# Varying a minibinder against a DUF2007 protein

The target was a DUF2007 domain-containing protein from Nitrososphaerota.

Target sequence: MEANQRVYHVTSGAQDLERILLSDDTASRANIVLKDAKLLLGREGYYIRIVGTEEQLRRVDELLREKARLVVGEELGQVIAKMREEDERALSGFGGIFTE

Starting binder: SPEEEEKEYLLIKNINHIKNIAKLAEEFIEKQKGKVSEKRYKKNLEALEEAVDYMEKLVRKAPEKFNKKKLKKIAAAFLKKKLL

Modelled complex:
């Protein structure tokens, strides 16, 4: 679902970028997750994962233009895999709740 | 003032945490569709909506008291009470 997801990397100012995204009417409707890059992959800064509609992703691109690096290629695969691992652990906390 | 701006930021940040928690829970509910009755599926969605409303109320009242970890625990406890 790469058309519904983008990942950005920023070395500094992640909190300012988060505020910009969460304050925008269109971008804030996407699922926006910040992850400390050191904790995720041993790198500096933060990864910002955006999941949403094409319109929301386009708006995020506009807001982050020249402020954060779009993550692509092998790095993107590594980030998505690690975030998927973390999501799966988070979902296990709900595992027994939603079954009959 | 800087204090009010920080509180507003903590509010929108915690509202975003609630949305992310709800998205993960909804994904799990959707994966269970077809594995549970239609009645149970609808009950799960309703309980999740109630959990979200509850968490938003808590955060709006005192945004500085919450973070992602606390909200996740609150969501799990609320849902267990409603569904188990």
């Amino acid at each position: 679902m790469e058309a519904n997801q983008r990942v950005y990397h920023v070395t500094s100012g992640a909190q300012d970028l988060e505020r910009i995204l969460l304050s925008d009417d269109t971008a804030s409707r996407a699922n926006i997750v910040l992850k400390d890059a050191k904790l995720l992959l041993g790198r500096e800064g933060y990864y910002i994962r955006i999941v949403g509609t094409e319109e929301q992703l386009r708006r995020v691109d506009e807001l982050l233009r020249e402020k954060a690096r779009l993550v692509v290629g092998e790095e993107l695969g590594q980030v998505i895999a690690k975030m998927r691992e973390e999501d799966e652990r988070a979902l296990s906390g709900f595992g027994g709740i939603f079954t009959e | 003032s800087p204090e009010e701006e920080e509180k507003e930021y903590l509010l929108i940040k915690n509202i975003n945490h609630i949305k992310n928690i709800a998205k993960l829970a909804e994904e799990f509910i959707e994966k269970q569709k077809g594995k549970v009755s239609e009645k149970r599926y609808k009950k799960n969605l309703e309980a999740l909506e109630e959990a979200v409303d509850y968490m938003e109320k808590l955060v709006r009242k005192a945004p500085e008291k919450f973070n992602k970890k606390k909200l996740k625990k609150i969501a799990a406890a609320f849902l267990k009470k409603k569904l188990l």

All structures and binding changes here were computed by a model, not measured.

## 1. K31R, Q32E and A76V

Binder K31 had no steady partner, Q32 grazed target T99, and A76 grazed target F94 and I97. With K31R, Q32E and A76V, predicted affinity climbed, making this mutant the running best.

R31 formed a salt bridge with target E88, despite lying near the target's positive R84. V76 packed against target F94, while E32 still only grazed T99. Charge pairing and fuller hydrophobic packing may both have helped.

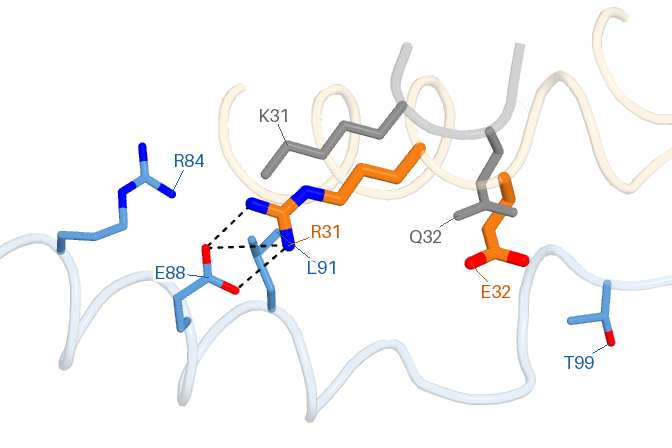
K31R and Q32E near target R84, E88, L91 and T99, with old side chains gray, new ones orange and target residues blue. In every panel, a dashed line is a polar contact in that particular model; the text goes by what most predictions agree on, which may be fewer bonds.

## 2. F28A, R40K and N44Y

Binder F28 lay against target L91, F94, G95 and F98, while R40 and N44 hydrogen-bonded to the target's I97–T99 backbone. Applied to the running best, F28A, R40K and N44Y were predicted to be binding-neutral and were not kept.

A28 touched only target F98, and K40 lost arginine's backbone bonds. Y44 bonded to the backbone of target F98 and T99, possibly compensating.

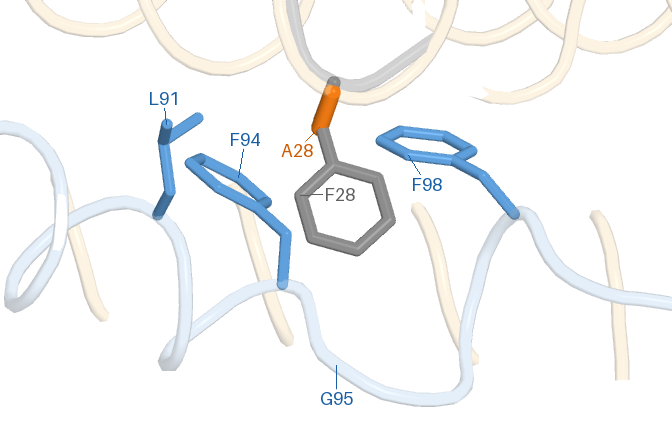
F28A beside target L91, F94, G95 and F98.

## 3. I12T, K13N and K23A

Binder I12 touched target L22, K13 paired with target E18, and K23 rested on target N31. When introduced together, I12T, K13N and K23A impaired modelled binding and were dropped.

T12 and N13 both touched target L22, but the salt bridge vanished and A23 had no steady contact. Losing the charge pair is one plausible cause.

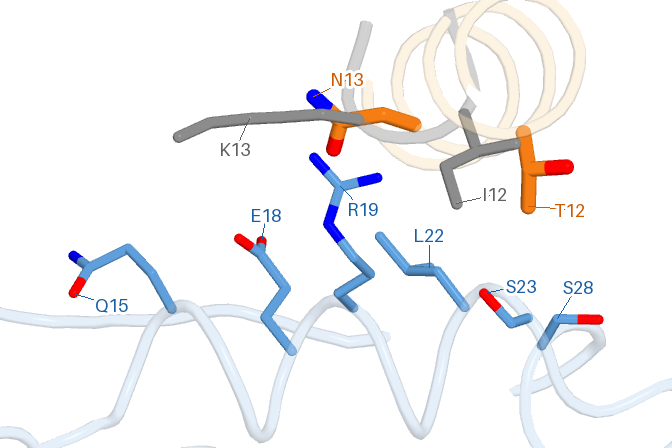
K13N and I12T near target E18, R19 and L22.

## 4. E5D, N20S and I29Y

Binder E5 skimmed target R19, N20 hydrogen-bonded to target N31 and the I32 backbone, and I29 touched target F98. Where E5D, N20S and I29Y were made, predicted affinity fell sharply, so the running best stood.

D5 lost contact, Y29 stayed on target F98, and S20 kept only the N31 bond. Binder K19 also lost its bond to the target's S28 backbone. Serine may be too short here, though tyrosine's bulk could also have mattered.

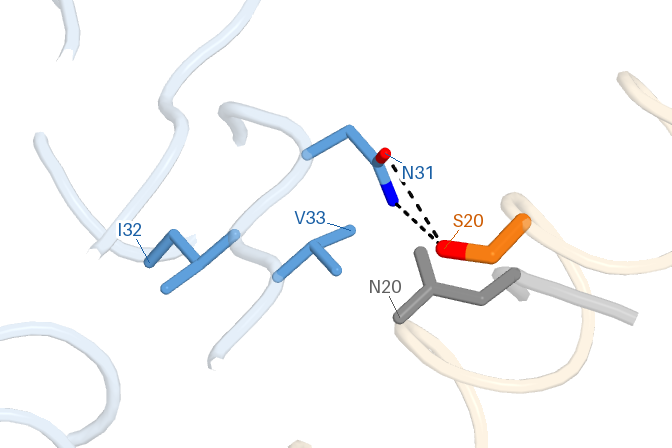
N20S beside target N31, I32 and V33.

## 5. E27N

Binder E27 formed a salt bridge with target R84. Applied to the running best, E27N was binding-neutral in the model and was not adopted. N27 had no steady partner, suggesting that the bridge offered little net benefit.

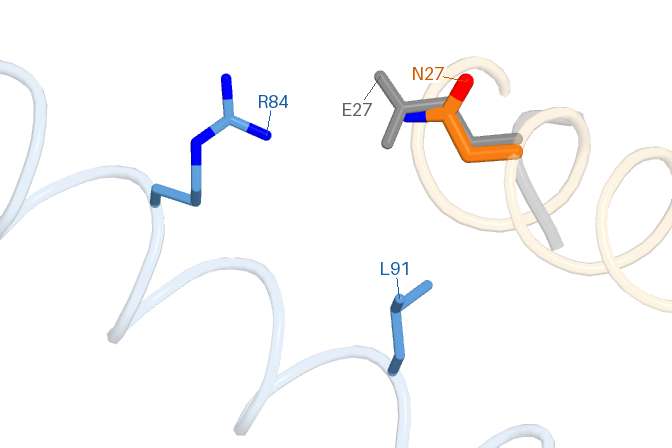
E27N near target R84 and L91.

## 6. Y9N, A25Y and K72F

Binder Y9 hydrogen-bonded to target E18 and leaned on R19, while binder A25 and K72 touched target F94. Introducing Y9N, A25Y and K72F impaired predicted binding, and the mutant was discarded.

N9 merely brushed target R19, which also lost its salt bridge to binder E6. Y25 reached target L91, F94 and F98, while F72 grazed target A90. The losses around position 9 may have outweighed any added packing.

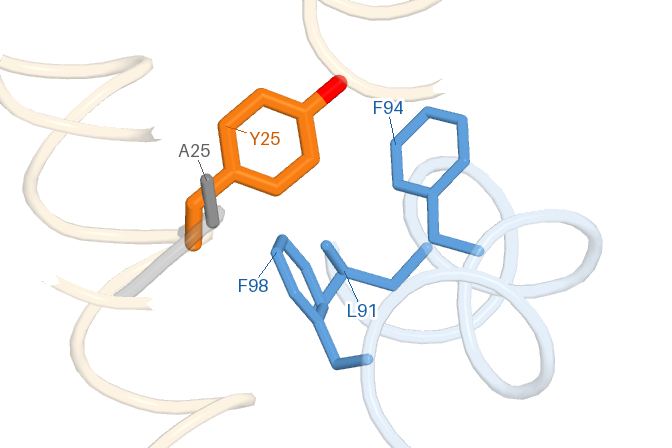
A25Y beside target L91, F94 and F98.

## 7. K23Y, F28Y and S37N

Binder K23 touched target N31, F28 covered the hydrophobic patch around target F94, and S37 hydrogen-bonded to target E100. With K23Y, F28Y and S37N, computed affinity dropped steeply, and none was kept.

The model could not place this mutant reliably, so contacts cannot explain the result.

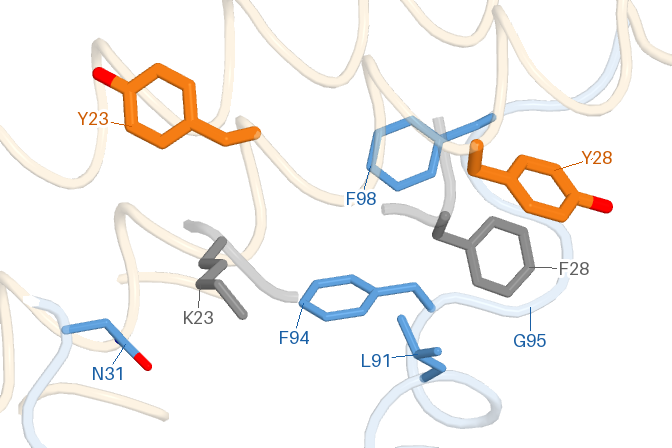
K23Y and F28Y laid onto the running best's pose, near target N31, L91, F94 and F98.

## 8. N16F

Binder N16 touched target L22 and hydrogen-bonded to the target's I32 backbone. Applied to the running best, N16F disfavored predicted binding and was dropped.

F16 lay against target L22 and S28, but its ring cannot replace an amide's hydrogen bond. That bond was probably worth more than the extra nonpolar surface.

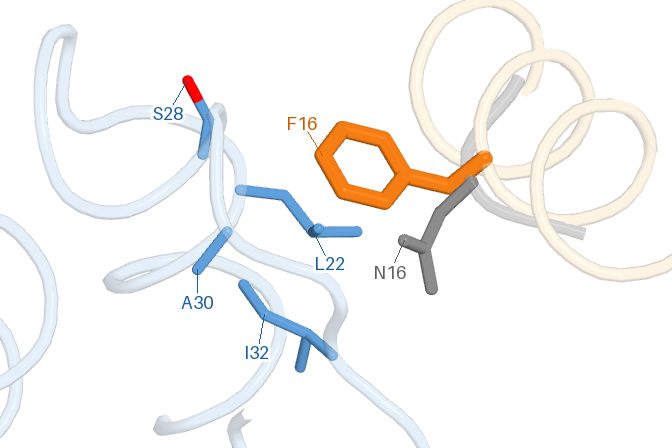
N16F among target L22, S28, A30 and I32.

## 9. K7R, I12L and K72F

Binder K7 had no lasting contact, I12 touched target L22, and K72 touched target F94. When introduced together, K7R, I12L and K72F improved modelled binding, giving a new running best.

R7 remained unpartnered, L12 stayed on target L22, and F72 packed against target A90 and F94. Aromatic packing is a plausible contributor, but K72F was never isolated and had not rescued mutant 6.

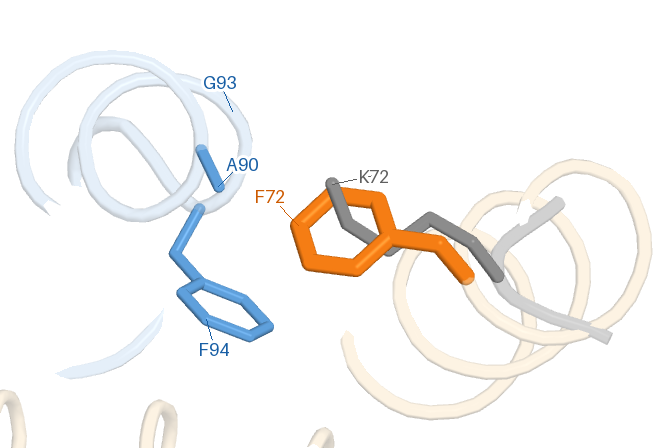
K72F beside target A90, G93 and F94.

## 10. E5H

Binder E5 only skimmed target R19. Where E5H was made, predicted affinity was preserved, and E5 stayed. H5 made a backbone hydrogen bond with target R19, an interaction that probably depends little on the side chain.

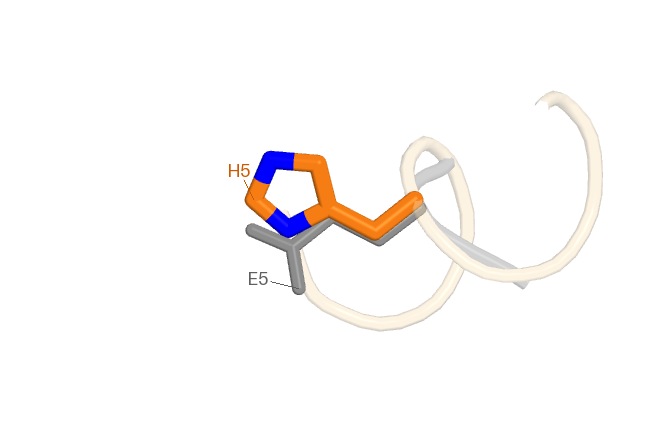
E5H, with no target residue close enough to draw.

## 11. F28A

Binder F28 still contacted target L91, F94, G95 and F98. Applied alone to the running best, F28A favored predicted binding and was carried forward.

A28 touched target F94 and F98, while binder E27 settled against target L91 and binder E32 against target F98. Removing the ring may have let the helix seat more comfortably. In mutant 2, the accompanying mutations or the different background may have masked this benefit.

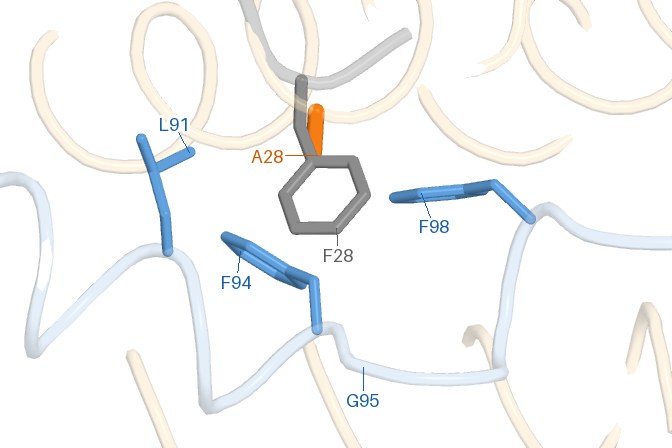
F28A near target L91, F94, G95 and F98.

## 12. L24H

Binder L24 rested on target D87 and L91. Introducing L24H had no clear effect on computed binding, so leucine remained. H24 touched target D87 and A90, suggesting that this partly polar site accepts either side chain.

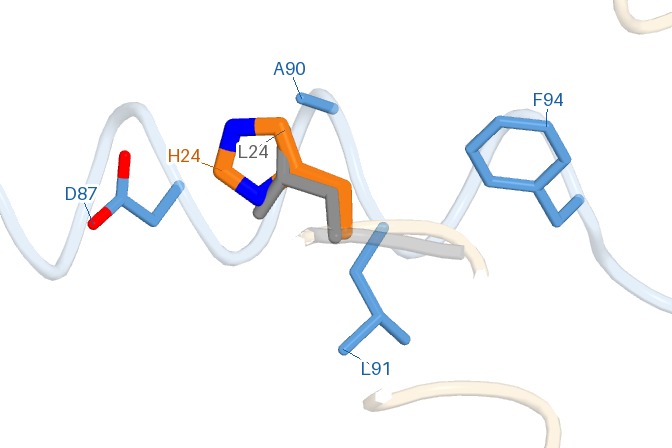
L24H among target D87, A90, L91 and F94.

## 13. Y9F

Binder Y9 lay against target E18 and R19, hydrogen-bonding to the former. With Y9F, predicted affinity held steady, and the running best was unchanged.

F9 lost the bond but packed against target Q15, E18 and R19. Taken with mutant 6, this suggests that the ring matters more than its hydroxyl.

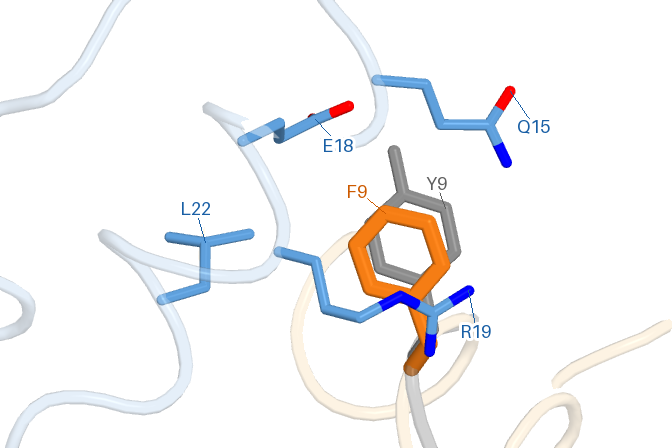
Y9F beside target Q15, E18, R19 and L22.

## 14. E32Q, R40K and K68E

Binder E32 touched target F98, R40 bonded to the backbone of target I97 and T99, and K68 sat near the like-charged target K35. Together, E32Q, R40K and K68E were binding-neutral in the model and were not kept.

Q32 added contact with target T99. K40 lost the bonds but touched target F98 and E100, and E68 had no steady partner. Reduced repulsion and new packing of the binder's third helix against target I97 may have offset the loss.

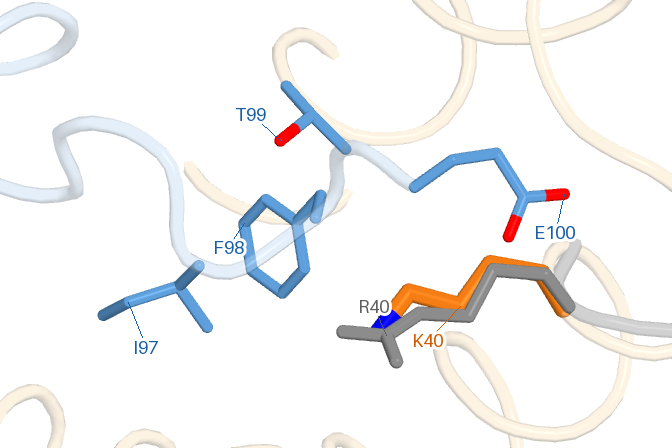
R40K near target I97, F98, T99 and E100.

## 15. K23E

Binder K23 now only brushed target N31 and V51. When introduced, K23E left predicted binding about the same, and lysine stayed. E23 hydrogen-bonded to target N31, a gain perhaps cancelled by the cost of stripping water from its charge.

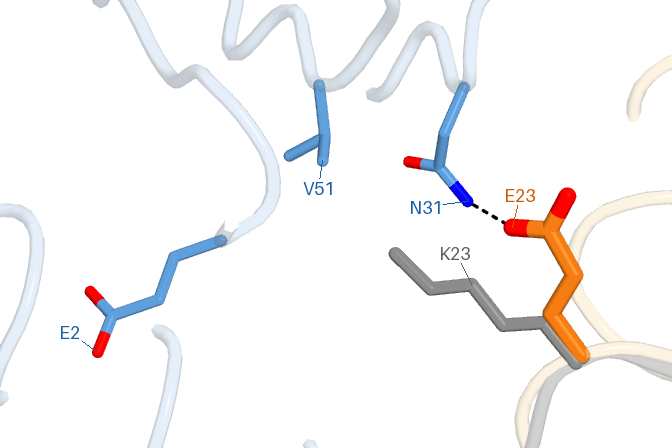
K23E near target E2, N31 and V51.

## 16. F72H

Binder F72 lay against target A90 and F94. Where F72H was made, modelled affinity was preserved, so F72 remained. H72 kept both contacts and bonded to the target's A90 backbone, suggesting that either flat ring fits.

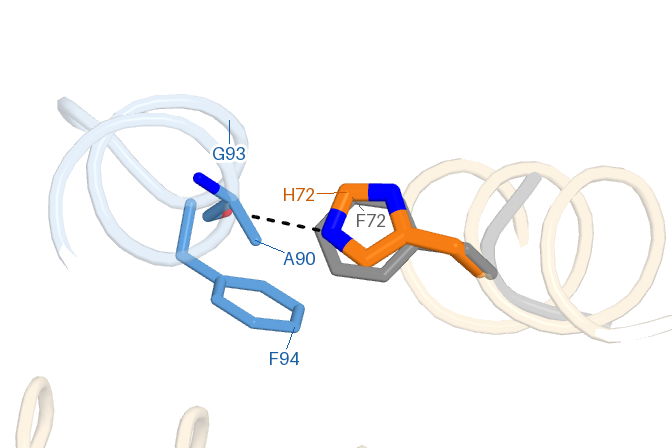
F72H beside target A90, G93 and F94.

## 17. I29V

Binder I29 touched target F98. Applied to the running best, I29V was predicted to be binding-neutral and was not adopted. V29 kept the contact, so isoleucine's extra carbon appeared dispensable.

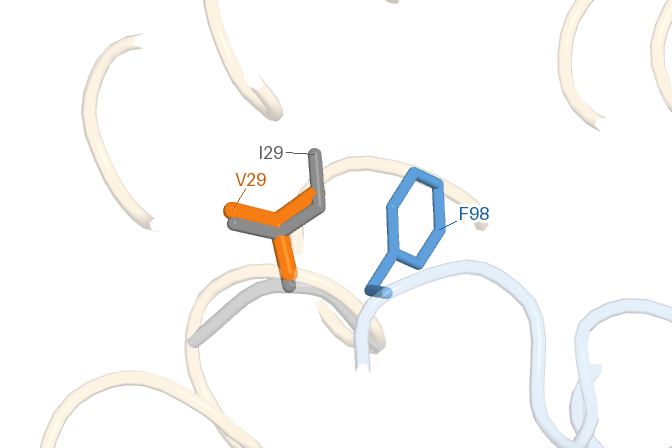
I29V beside target F98.

## What this target wants from a binder

The overall best was mutant 11, carrying K7R, I12L, F28A, K31R, Q32E, K72F and A76V. Its predicted binding was far better than the starting binder's.

Final sequence: SPEEEEREYLLLKNINHIKNIAKLAEEAIEREKGKVSEKRYKKNLEALEEAVDYMEKLVRKAPEKFNKKKLFKIAVAFLKKKLL

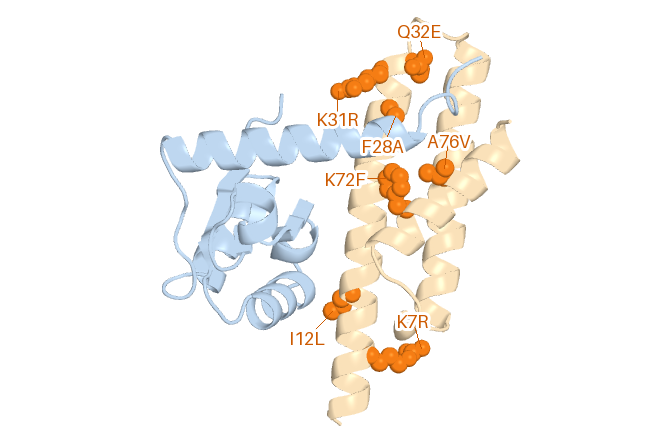
The final complex, with the target pale blue, the binder pale orange and side chains that differ from the start as orange spheres.

The predictions favor close, largely nonpolar packing around target F94 and F98. On the binder, that means small alanine at 28, isoleucine or valine at 29, and probably a ring at 72 and valine at 76, though those last two came with other mutations.

Elsewhere on the binder's first helix, they favor N16, and probably N20, for hydrogen bonding to the target's I32 backbone. Grouped mutations also point to an aromatic ring at 9, a nonpolar residue at 12 against target L22, and positive charges at 13 and 31 facing target E18 and E88.

The predictions argue against a bulky ring at binder position 28 and against trading N16's hydrogen bond for hydrophobic bulk. New hydrogen bonds at binder positions 23 and 72 brought no clear predicted gain.